# Designing a nanobody against a Rieske domain-containing protein

How does a binder grip a patch where a strand runs into a loop, and where valine, phenylalanine, leucine and proline lie among serine, threonine and arginine? Nonpolar side chains gain from being shielded from water, while polar groups generally need a new partner if they are buried. That is the problem this site on a Rieske domain-containing protein poses for a nanobody.

Target sequence: MPWIKVAKTADIPDGEIHTISVEGKKMAVAHIGSEFFAIDDICTHAQCSLGEGSLVGQEVECPCHGSRFDVKSGSVRFLPATVPVKTYSLKVEGEDILVEI

Starting nanobody: EVQLVESGGGLVQPGGSLTLSCAASGFTFDDFILAWYRQAPGKKRELVAGILPDGDTYYDDSVKGRFTISRDNAKNSVYLQMNSLRAEDTAVYYCARHDPYSPTPSETVWGQGTLVTVSS

Computed backbone of the complex, before any changes:
């Protein structure tokens, strides 16, 4: 599948997670240290936006009901979500963040 | 074989108490999220309470202050203490196991359920 530019690295400061829309799909892109991670933006519990949530360490907290997910693996770290979020392959080329969709 | 077996359901008057038990076998109990769900007739199955591997607990707003979930890893068991029961708590209660790392949602394991009826 093609790699698609979703953002520039400068668009997402270290310690932040932002919603990015690409080709009608929403994903949340997190910047942690020297790494970036991409997950589905839609919380698996009630479909709230994870990119509007809080990033603490490697975990995003959904703004609606407080579900937490590990942004690297997508794993559930706190309820009420019980299903992991989908993760996407991501690479950085120069200033560009690319995701394989 | 992976199994969850619920017990403790029954008929109780409003304001009464029940303790539900769920005995687990066939998996590494400590690593999973354990949860209680309920389903009233004609309604969707809903999450009532859950307990994480690290012991953190979650409660639906409708049961906060009345229900307490706990786990005993030595006995591979999870419990739901239900106090101050109301008619709207009438439902079949299911024990469930969730794998927090599974990429496939179909890996949830369910018990067969235990009926709780709250009636005068």
């Amino acid at each position: 599948m093609p790699w698609i530019k979703v953002a520039k690295t400068a668009d997402i400061p270290d310690g932040e997670i932002h919603t990015i829309s690409v080709e009608g799909k929403k994903m949340a892109v997190a910047h942690i240290g020297s790494e970036f991670f991409a997950i589905d933006d839609i919380c698996t519990h009630a479909q709230c936006s994870l990119g509007e949530g809080s990033l603490v360490g490697q975990e995003v907290e959904c703004p609606c009901h407080g579900s937490r997910f590990d942004v690297k693996s997508g794993s559930v770290r706190f309820l009420p979500a019980t299903v992991p979020v989908k993760t996407y392959s991501l690479k950085v080329e120069g200033e560009d963040i690319l995701v394989e969709i | 074989e992976v199994q969850l077996v619920e017990s403790g359901g029954g008929l109780v008057q409003p304001g009464g108490s029940l303790t539900l038990s769920c005995a687990a076998s066939g998996f590494t109990f400590d690593d999973f999220i354990l949860a209680w769900y309920r389903q009233a007739p004609g309604k969707k199955r809903e999450l009532v309470a859950g307990i994480l591997p690290d012991g953190d607990t979650y409660y639906d707003d409708s049961v906060k202050g009345r229900f307490t979930i706990s786990r005993d890893n030595a006995k591979n068991s999870v419990y739901l203490q239900m106090n101050s029961l109301r008619a709207e708590d009438t439902a079949v209660y299911y024990c469930a196991r969730h794998d927090p790392y599974s990429p496939t949602p179909s890996e949830t394991v369910w018990g067969q359920g235990t009926l709780v009826t709250v009636s005068s």

All structures and outcomes here come from computation, and none was measured in an experiment. Residues are numbered sequentially along each chain, without an antibody numbering scheme. Each step makes one substitution in the parent, the best nanobody so far, and is compared with it.

Step 1. Q: Ile33, in the binder's CDR1, rests against target Val76 and Leu79. In what direction, if any, would Ile33 to Gln move predicted binding? A: Steeply downward, so Ile33 stays. The variant cannot be placed reliably on the target. A polar amide is probably a poor partner for two hydrocarbon side chains.

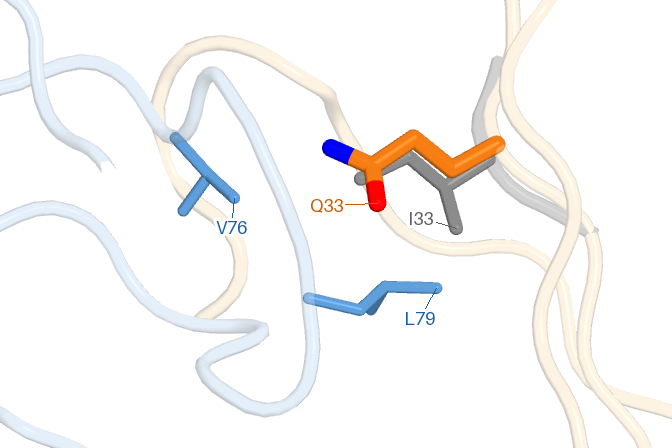
Ile33 to Gln is laid onto the parent's pose near target Val76 and Leu79, with the old side chain gray, the new one orange and target residues blue. Dashes in these pictures mark polar contacts in a single prediction; only those that persist from model to model count as bonds in the text.

Step 2. Q: Gly50, in CDR2, only grazes target Leu79. Is modelled binding gained or reduced with Gly50 to Leu? A: Greatly reduced, and the glycine is kept. No trustworthy pose emerges. Leucine matches the nonpolar surroundings, but there may be no room for it.

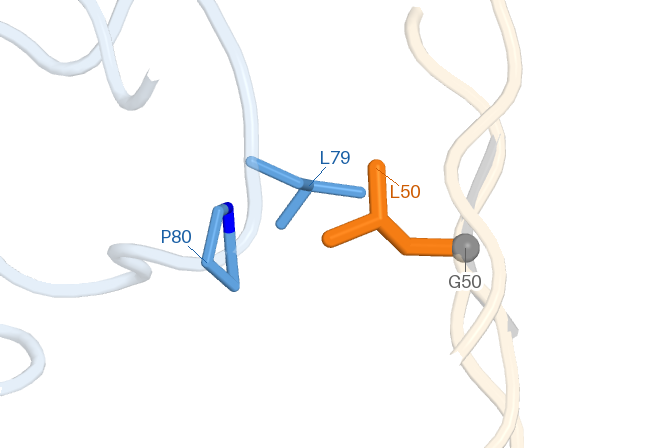
Gly50 to Leu is laid onto the parent's pose beside target Leu79 and Pro80.

Step 3. Q: Quick check on Gly50 to Arg, at the same light contact with target Leu79: gain, loss or wash? A: A large predicted loss, again with no dependable pose, and the parent stands. That both a nonpolar and a charged side chain fail suggests that bulk is the trouble.

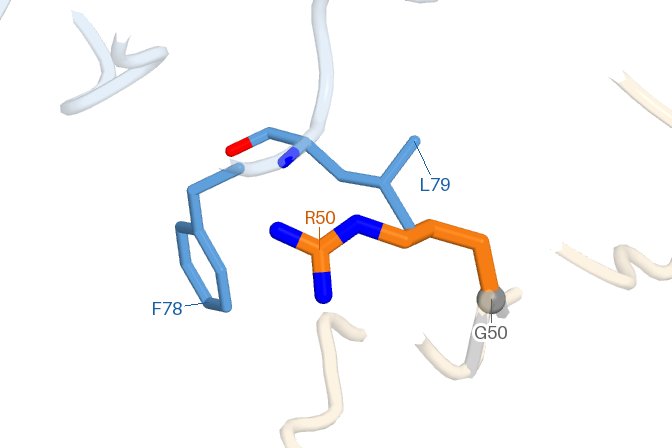
Gly50 to Arg is laid onto the parent's pose beside target Phe78 and Leu79.

Step 4. Q: Tyr101, in CDR3, lies against target Ser75. Which way, if any, would Tyr101 to Arg move computed binding? A: It stays about where it is, so the tyrosine remains. Arginine merely brushes target Ser75 and Pro84, which suggests that the ring's packing contributes little.

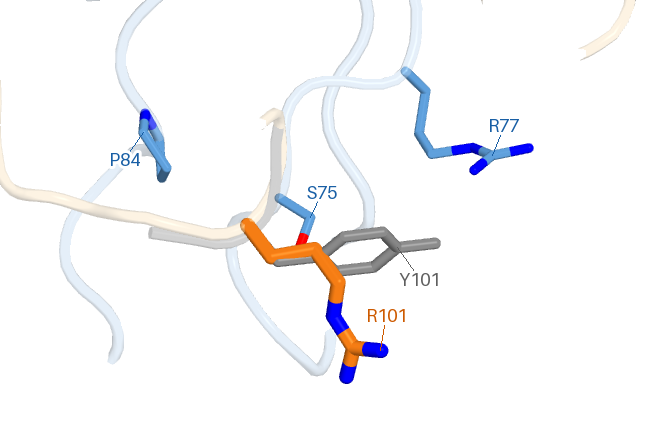
Tyr101 to Arg is shown with target Ser75, Arg77 and Pro84.

Step 5. Q: Tyr58, in CDR2, covers target Leu79 and Pro80. Is predicted binding gained or reduced with Tyr58 to Asn? A: Sharply reduced, and Tyr58 is retained. The variant's placement is uncertain. A short amide probably cannot replace the broad face that a ring offers to leucine and proline.

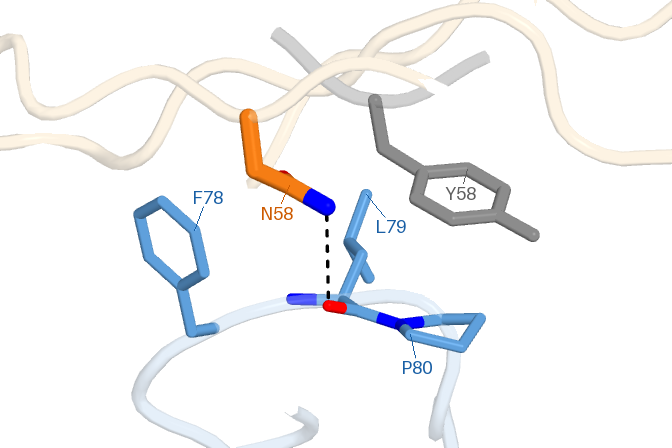
Tyr58 to Asn is shown with target Phe78, Leu79 and Pro80.

Step 6. Q: Leu52, in CDR2, sits against target Phe78 and Leu79. Is Leu52 to Met a gain, a loss or a wash? A: A predicted gain, and this variant becomes the parent. Met52 keeps both contacts and adds target Val76 and Arg77. Its longer, unbranched chain seems to follow the strand further while remaining nonpolar.

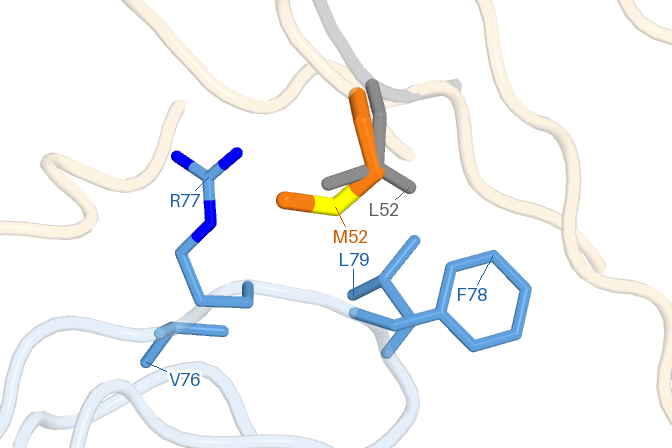
Leu52 to Met is shown with target Val76, Arg77, Phe78 and Leu79.

Step 7. Q: Thr104, in CDR3, makes no lasting contact with the target. In what direction, if any, would Thr104 to Asp move modelled binding? A: Upward, so Asp104 joins Met52 in the parent. The aspartate has no consistent partner on the target either, leaving the gain unexplained by contacts. An effect on loop shape or overall charge is possible.

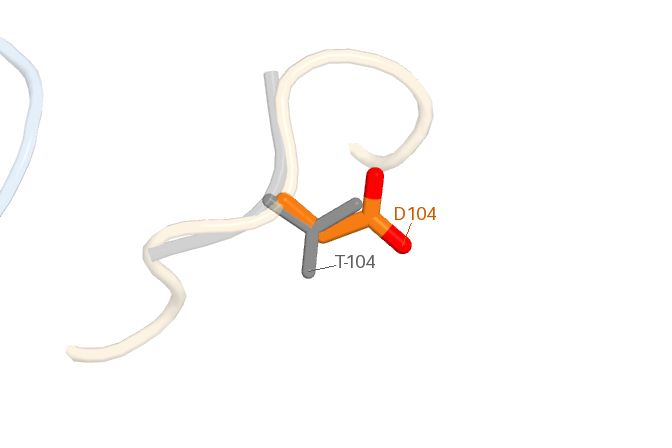
Thr104 to Asp is shown with no target residue close enough to draw.

Step 8. Q: Ser102, in CDR3, just reaches target Pro84. Is computed binding gained or reduced with Ser102 to Tyr? A: Reduced by a wide margin, so the serine stays. Tyrosine makes the same faint contact, which does not account for the drop. Perhaps the large ring disturbs the binder's loop.

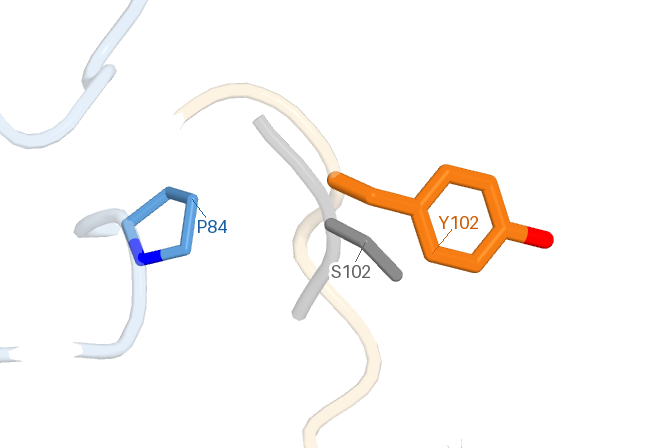
Ser102 to Tyr is shown with target Pro84.

Step 9. Q: Asp99, in CDR3, skims target Thr82. Quick check on Asp99 to Asn: gain, loss or wash? A: A modelled gain, and Asn99 is carried forward with Met52 and Asp104. It lightly touches target Thr82 and now Pro84 too. Such slim contacts explain little, though removing a charge near the interface may lower the cost of shedding water.

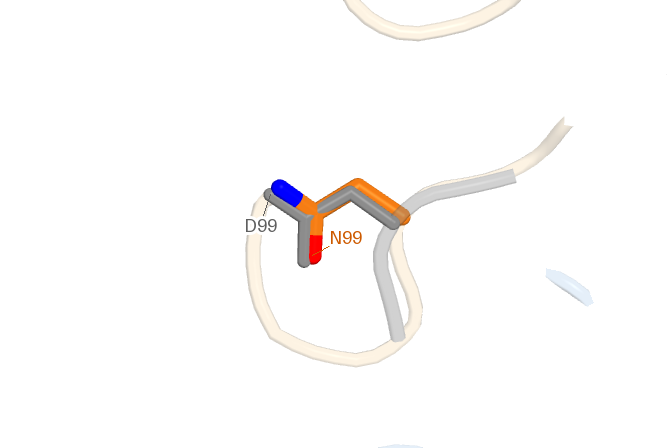
Asp99 to Asn is shown with no target residue near enough to include.

Step 10. Q: Binder Tyr101 still leans on target Ser75. Which way, if any, would Tyr101 to Ser move predicted binding? A: In no clear direction, so the parent is unchanged. Ser101 forms a hydrogen bond to target Ser75, apparently an even trade for the lost packing.

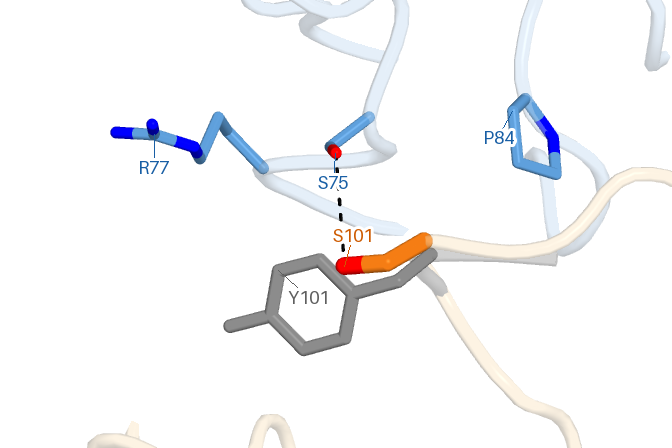
Tyr101 to Ser is shown with target Ser75, Arg77 and Pro84.

Step 11. Q: At the same contact with target Ser75, is expected binding gained or reduced with Tyr101 to Asn? A: Neither; it is essentially unchanged, and Tyr101 remains. Asparagine also hydrogen-bonds to target Ser75. Such a bond may add little because water can satisfy the same groups.

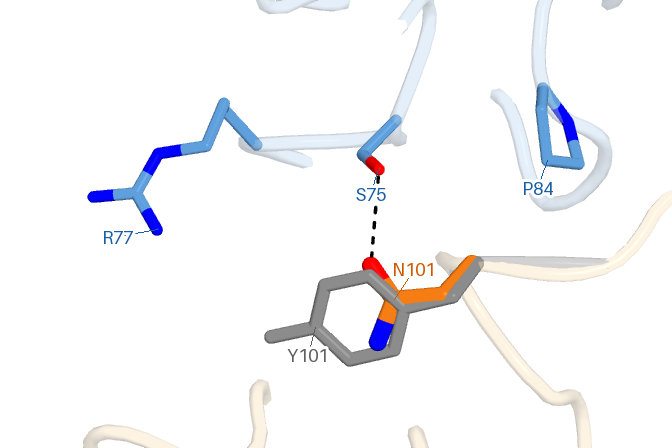
Tyr101 to Asn is shown with target Ser75, Arg77 and Pro84.

Step 12. Q: Pro100, in CDR3, nestles against target Val76, and their backbones share a hydrogen bond. Is Pro100 to Glu a gain, a loss or a wash? A: A heavy predicted loss, so the proline stays. The nanobody adopts a different pose, with Glu100 against target His45 and both of this position's links to Val76 gone. Proline's rigid ring probably holds the backbone in place for the hydrogen bond.

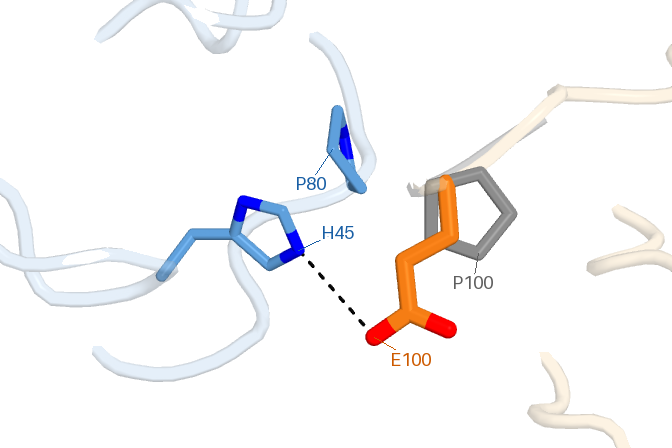
Pro100 to Glu is shown with target His45 and Pro80, the parent laid onto the variant's pose.

Step 13. Q: Given that proline's packing and backbone bond with target Val76, in what direction, if any, would Pro100 to Tyr move computed binding? A: Far downward, and the parent stands. No convincing pose is found. Tyrosine offers nonpolar surface, but presumably lacks the compact fit and backbone restraint of proline.

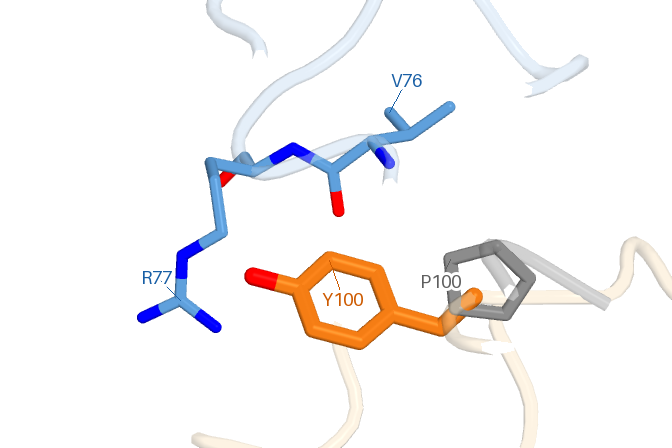
Pro100 to Tyr is laid onto the parent's pose beside target Val76 and Arg77.

Step 14. Q: Is modelled binding gained or reduced with Pro100 to Trp, which replaces the same partner of target Val76? A: Severely reduced, with no reliable placement, so Pro100 is kept. Even a large hydrophobic ring cannot stand in, which supports the inference that proline's shape is what counts.

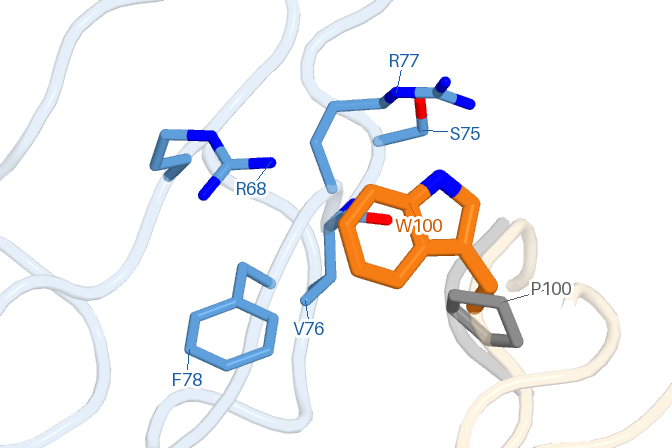
Pro100 to Trp is laid onto the parent's pose beside target Arg68, Ser75, Val76, Arg77 and Phe78.

Step 15. Q: In the current parent, Tyr58 spans target Phe78, Leu79 and Pro80. Quick check on Tyr58 to Leu: gain, loss or wash? A: A large computed loss, and the tyrosine stays. The pose is again in doubt. Since leucine fails as asparagine does, nonpolar character alone seems insufficient, and tyrosine's reach and flat face probably matter.

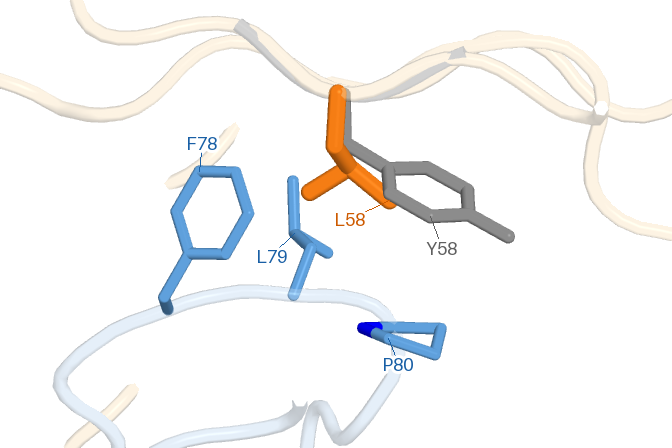
Tyr58 to Leu is laid onto the parent's pose beside target Phe78, Leu79 and Pro80.

Step 16. Q: Asp56, in CDR2, lies alongside target Phe78. Which way, if any, would Asp56 to Ser move predicted binding? A: It stays roughly put, and Asp56 is retained. Serine meets the same ring, so this contact does not appear to need a negative charge.

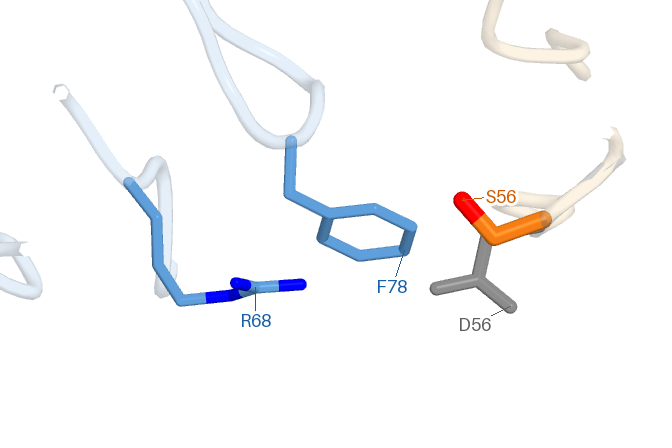
Asp56 to Ser is shown with target Arg68 and Phe78.

The best design overall carries Leu52 to Met, Thr104 to Asp and Asp99 to Asn. It is predicted to bind far better than the starting nanobody, though confidence in its modelled interface is only moderate.

Final nanobody: EVQLVESGGGLVQPGGSLTLSCAASGFTFDDFILAWYRQAPGKKRELVAGIMPDGDTYYDDSVKGRFTISRDNAKNSVYLQMNSLRAEDTAVYYCARHNPYSPDPSETVWGQGTLVTVSS

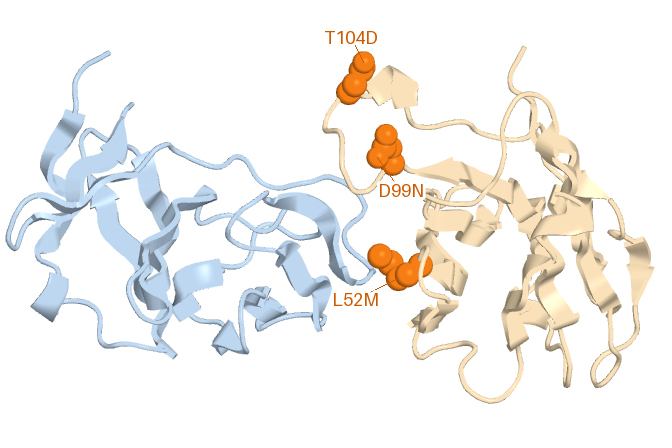
The whole final complex is shown with the target pale blue, the binder pale orange and the side chains that differ from the start as orange spheres.

The predictions favor a binder that lays closely fitting, largely nonpolar side chains over the target from Val76 to Pro80. On the nanobody, this means a hydrophobic Ile33, a long and flexible Met52, an aromatic Tyr58 and a rigid Pro100 with its backbone bond to target Val76. Framework Leu47 on target Pro80 and CDR3 His98 on target Thr82 also form part of the interface, although neither is varied here.

At the margins, the predictions favor binder Asn99 and Asp104, for reasons the contacts leave open. Binder position 101 accepts Tyr, Arg, Ser or Asn, and position 56 accepts Asp or Ser, with little expected difference. The substitutions to avoid are bulky residues at binder positions 50 and 102, a polar amide at 33, smaller nonaromatic side chains at 58, and charged or aromatic replacements for Pro100.